The target is an Inovirus Gp2 family protein from Aliidiomarina, possibly a single domain of it.

Target sequence: MNKRLAANRNLNLHYEPTYKGFACNQSQGPLIVEYLDANLSVMNGALNDHPRTLVVRIDLLFPRFYQCDDDNSVITRFIEKLRYCINVDCRQRRANGARVHDTRLRYIWCREETDESNGHYHMLLFVNRDTYFQLGNFQSFDKGLAGMINTAWAYALKLEHWNAIGTVNFPENPLYHLQEGSPDFAQVFQDVFYRASYLAKAKTKTYGNRYRSFGVSQI

Starting minibinder sequence: QYFLDPDTDLTPEEILERFRRKFEAYLEENPSRERARAYRRFLEAMEAVAASGDDSRAAKEALIDLILELFEVVDRIVEEERRRRR

Computed backbone of the complex, before any changes:
Amino acid sequence: MNKRLAANRNLNLHYEPTYKGFACNQSQGPLIVEYLDANLSVMNGALNDHPRTLVVRIDLLFPRFYQCDDDNSVITRFIEKLRYCINVDCRQRRANGARVHDTRLRYIWCREETDESNGHYHMLLFVNRDTYFQLGNFQSFDKGLAGMINTAWAYALKLEHWNAIGTVNFPENPLYHLQEGSPDFAQVFQDVFYRASYLAKAKTKTYGNRYRSFGVSQI
Amino acid sequence: QYFLDPDTDLTPEEILERFRRKFEAYLEENPSRERARAYRRFLEAMEAVAASGDDSRAAKEALIDLILELFEVVDRIVEEERRRRR
């Protein structure tokens, strides 16, 4: 049982079913310790920003014939565009007379690849639950949080919306409602950590000279 | 999972239904007589493939090829519409 990842010896492997008292998803082999710590840091930072936090789980896919760049510029463009869309949405809602709470966007992403595909991104997004409490219509290109996510990904791919159809996936149970002080807080925090731990798995990630396979928002 | 892929576990009928829901939402949010007309022309052929009962990879490829061809037609329509506005 190796203590360090062979592909990057600065990364430590975690084999136990729990980490710092939280259950981990070990279904796909060992997890990366440094990524589990980053997951906790993001979760705690999100709650420090907003004691009522909405967590959104998404998958970002590429069209079958898409020619990916050999870097993570696409996920950077997605994040920047999504942040812009959120700011515009909040300004428009305030201009229409609604009281809209400020929100900071935090995130965790990983890039997963197989020999047969361009790969895809698994992602968790963290926003103020007082600003967004639901995704809205998953099919929308311009309405609600889901519409903004769909728009941001099409933009990041440099595709028109119709060409990006099917590239955003909202998995089963994509939302978590973290609320400090609620009776269910500890259980929901545990559920989010368990879900996020999948992104920390060592397998199916690229290490070394192409591009990094894991990223988080800054503290 | 990405559904415009002939290796998907979905049937052609399921692929078409997912595509229709998304593309019709797009048309509703972005009304255009020319885009709607193009969609109706391709939809007839797509429905014929999906209703054939052939769930093979080749049938999925044929359906997906029709969808991709529609995207190319819509690209041209949107480019022309944008030029008219300039």

All structures and binding effects described here are predicted by computation, and none has been measured.

The first design, P6W, underperforms the starting binder by a wide margin in silico. The binder's loop residue Pro6 lies against the target's Arg64, and with tryptophan there the complex can no longer be placed reliably. The loop may need proline's rigidity or lack room for an indole ring.

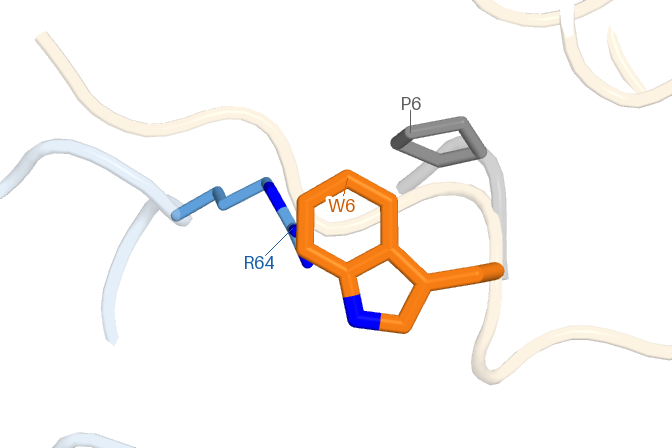
P6W beside target Arg64, with the variant laid onto the earlier design's pose, the old side chain in gray, the new one in orange and target residues in blue. The close-ups each come from a single predicted structure, whose polar contacts are dashed; the text goes by what most predictions agree on, which may be fewer bonds.

A25T, in the binder's first helix, strongly outperforms the start in silico and is carried forward. Alanine and threonine both rest against the target's Gln139. The larger side chain may fit that polar residue more snugly, but the contacts do not explain so large a gain.

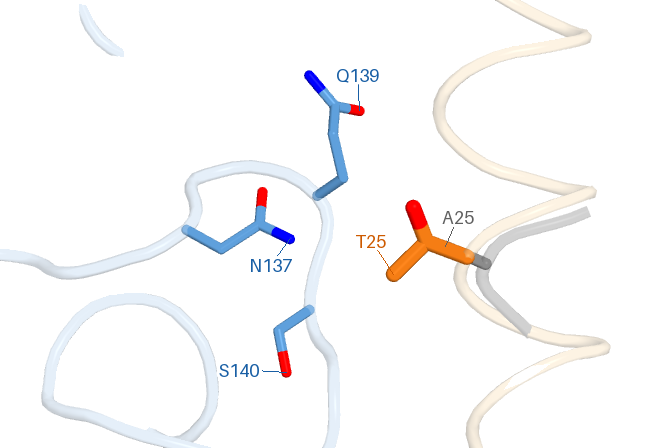
A25T with target Asn137, Gln139 and Ser140.

With D75P, the design drastically underperforms the best design so far in silico. Asp75, in the binder's third helix, hydrogen-bonds to the target's Trp162 and Asn163, whereas the variant has no dependable binding mode. Proline cannot make those side-chain bonds and probably distorts the helix too.

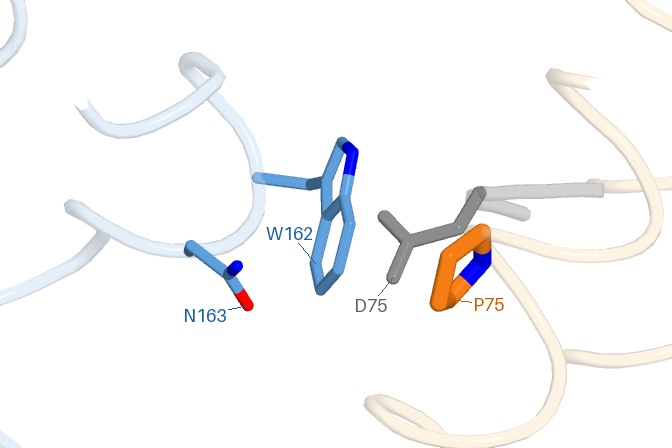
D75P with target Trp162 and Asn163.

V78A, a turn further along that helix, underperforms in silico. The alanine still touches the target's Trp162, as valine does, but presumably covers less of its ring. Elsewhere, binder Phe71 loses contact with target Ile165, while binder Leu68 meets target Phe65.

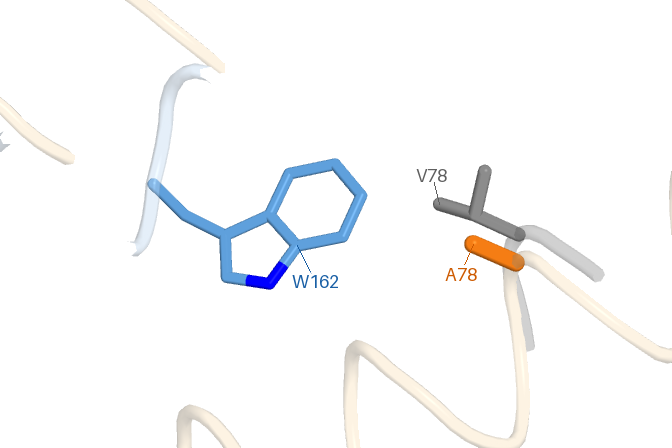
V78A with target Trp162.

Shortening an acid in the first helix, E29D, gives a design that underperforms badly in silico. The binder's Glu29 hydrogen-bonds to the target's Ser140 and to the backbone of Phe141 and Asp142. Aspartate trades these bonds for a salt bridge to target Lys143 and remains near the like-charged Asp142. Binder Lys22 also loses its bond to the backbone of target Gln139. Glutamate's reach seems to matter more than the new charge pair.

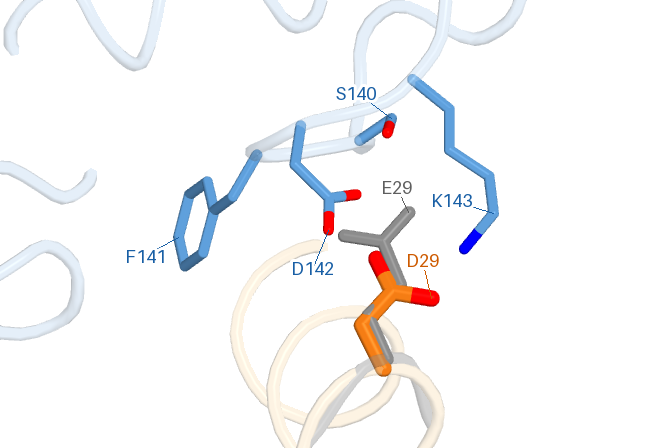
E29D with target Ser140, Phe141, Asp142 and Lys143.

The D5W design heavily underperforms in silico. Asp5, in the binder's N-terminal loop, sits against the target's Arg64, and the tryptophan variant yields no trustworthy complex. As at position 6, bulk may be the trouble, and here a negative charge beside the arginine is removed as well.

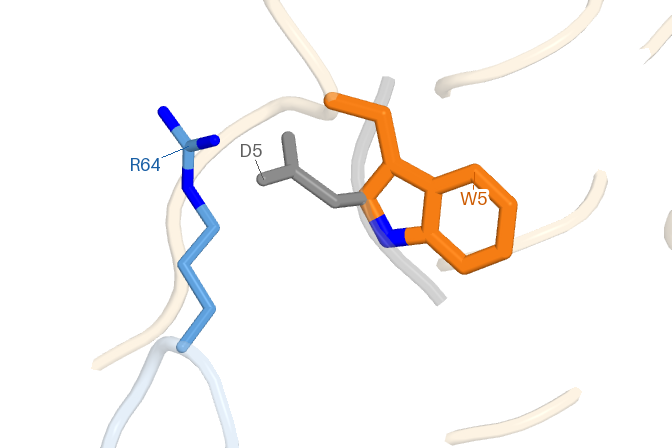
D5W beside target Arg64, with the variant laid onto the earlier design's pose.

In the same loop, D7Q underperforms by a large margin in silico. The binder's Asp7 has no consistent contact with the target, yet glutamine leaves the docking uncertain. The contacts offer no explanation, though the aspartate might help shape the loop.

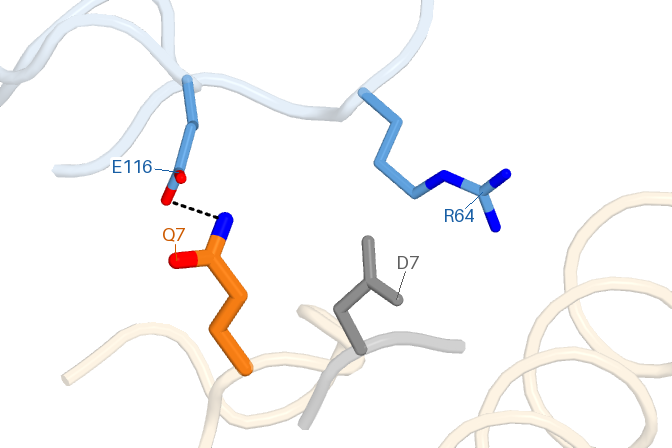
D7Q with target Arg64 and Glu116.

F71L, in the third helix, severely underperforms the best design so far in silico. The binder's Phe71 lies across the target's Trp162, Asn163 and Ile165, and with leucine no convincing arrangement emerges. Hydrophobic character alone is evidently not enough, perhaps because branched leucine fits where the flat ring does not leave the right shape of space.

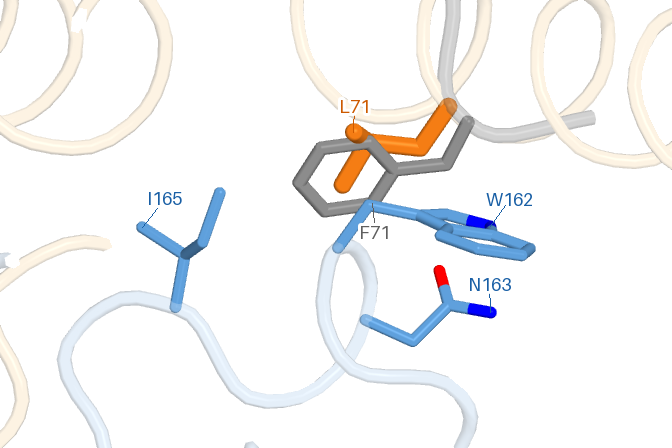
F71L with target Trp162, Asn163 and Ile165.

The N30F design outperforms in silico and becomes the best design so far, now carrying A25T/N30F. In the loop after the binder's first helix, Asn30 only grazes the target's Asp142. Phenylalanine settles against both Asp142 and His161. The added surface is the likely benefit, and it apparently outweighs the lost contact between binder Arg21 and target Gln139.

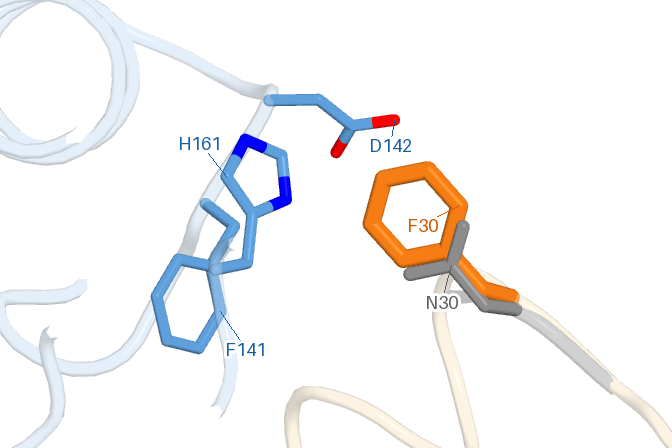
N30F with target Phe141, Asp142 and His161.

Placing an acid in the third helix with L68E makes the design underperform in silico. The binder's Leu68 has no regular partner on the target, while glutamate forms a salt bridge with Arg64. Binder Tyr2 and Lys22 gain hydrogen bonds, but Tyr2 parts from target Arg64 and binder Phe71 from target Ile165. The new polar interactions may not repay that lost packing.

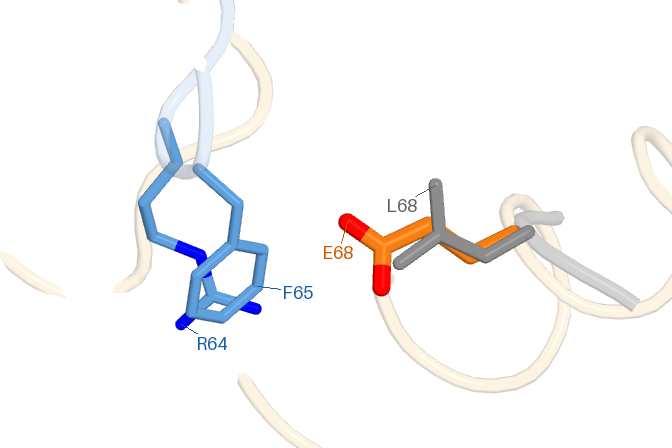
L68E with target Arg64 and Phe65.

Y2A greatly underperforms in silico. Near the binder's N-terminus, Tyr2 spreads over the target's Pro63, Arg64, Gly166 and Thr167, whereas alanine merely brushes Leu61 and Gly166. The ring appears to anchor this end of the binder by bridging two target loops, a span that a methyl group cannot cover.

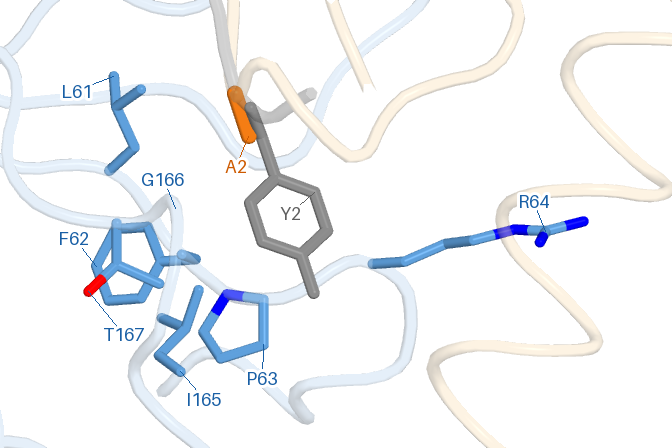
Y2A with target Leu61, Pro63, Arg64, Gly166 and Thr167.

In silico, the first-helix substitution F23L also underperforms by a long way. The binder's Phe23 presses on the target's Trp162 and Ile165, but leucine misses the tryptophan and hardly reaches the isoleucine. Binder Phe71 also slips off target Ile165, and binder Tyr2 off target Arg64. Despite new contacts elsewhere, this hydrophobic patch seems to need the full ring.

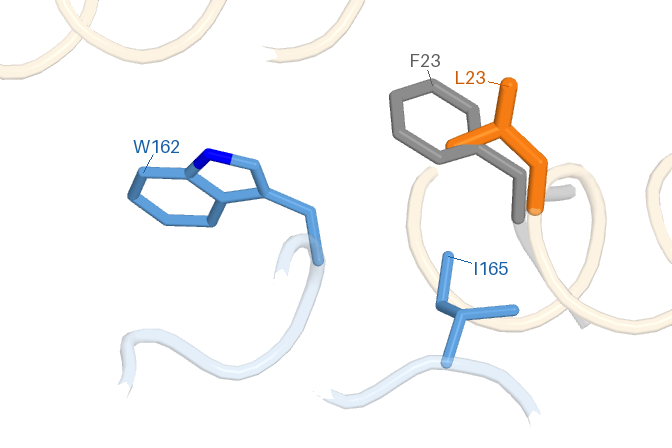
F23L with target Trp162 and Ile165.

F71Q outperforms the best design so far in silico and joins the retained substitutions, giving A25T/N30F/F71Q. Glutamine gives up phenylalanine's contacts with the target's Asn163 and Ile165, but stays against Trp162 and hydrogen-bonds to its backbone. Binder Arg21 also returns to target Gln139, and binder Glu61 forms a salt bridge with target Arg64. Together with F71L, this suggests that the position accepts either a broad ring or a backbone hydrogen bond, and leucine offers neither.

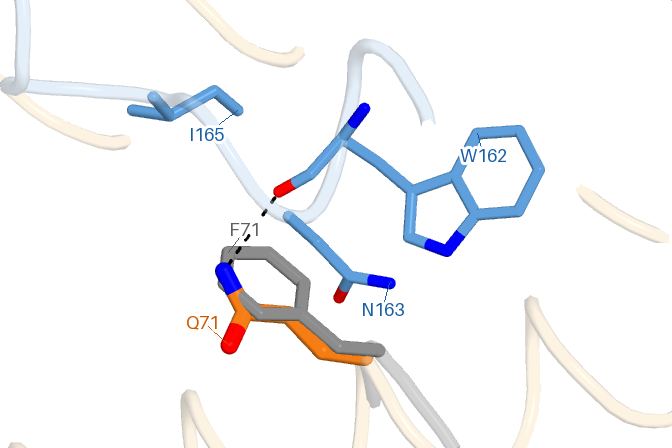
F71Q with target Trp162, Asn163 and Ile165.

The Q1R design performs on a par with the best design so far in silico, and the substitution is not kept. At the binder's N-terminus, glutamine and arginine alike only skim the target's Leu61, so the extra charge seems to find no use. Binder Tyr2 gains a bond to the backbone of target Ile165, while binder Arg21 leaves target Gln139.

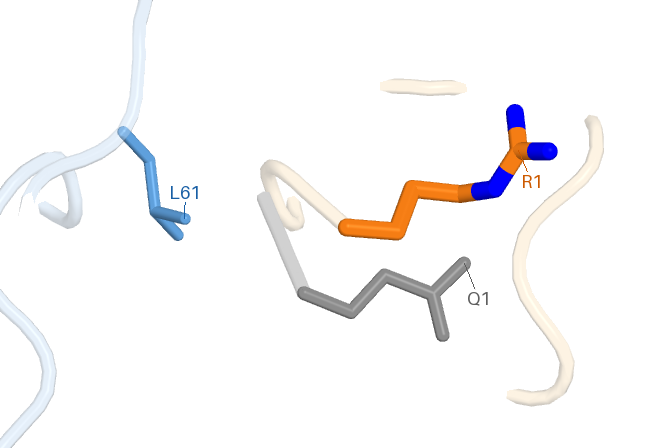
Q1R with target Leu61.

Changing position 30 again, F30T, produces a design that underperforms in silico. The binder's Phe30 rests on the target's Asp142 and His161, whereas threonine keeps no lasting contact. Binder Gln71 also stops packing against target Trp162. Like asparagine, threonine is probably too small to cover this surface.

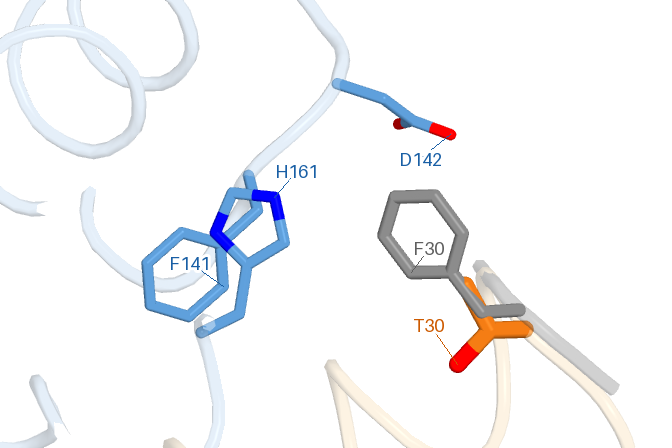
F30T with target Phe141, Asp142 and His161.

The best design overall is A25T/N30F/F71Q, which far outperforms the start in silico and has a confidently modelled interface.

Final sequence: QYFLDPDTDLTPEEILERFRRKFETYLEEFPSRERARAYRRFLEAMEAVAASGDDSRAAKEALIDLILELQEVVDRIVEEERRRRR

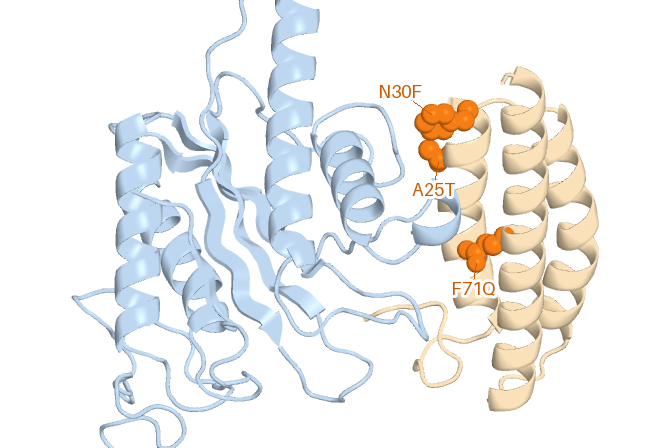
The whole final complex, with the target in pale blue, the binder in pale orange and the side chains that differ from the start as orange spheres.

The predictions favor a binder that closely surrounds the target's Trp162 and Ile165. Binder position 23 prefers phenylalanine to leucine, and position 78 valine to alanine. Position 71 does best with a glutamine that bonds to the target backbone, while Asp75 supplies hydrogen bonds to target Trp162 and Asn163. Binder Phe19, Tyr26 and Val74 also line this patch, and binder Arg82 pairs with target Glu160, though none of these is tested by substitution.

Along the target loop from Phe138 to Asp142, the predictions favor threonine at binder position 25, the reach of glutamate at 29, and a ring at 30 that extends to target His161. Binder Lys22, also untested, bonds to this loop's backbone. Around the target's Pro63, Arg64 and Gly166, they favor keeping the binder's Tyr2 and leaving Asp5, Pro6 and Asp7 intact, while position 1 accepts glutamine or arginine.

The changes to avoid, by these predictions, are tryptophan at binder position 5 or 6, proline at 75, leucine in place of the rings at 23 or 71, and salt bridges gained at the cost of existing hydrogen bonds or packing.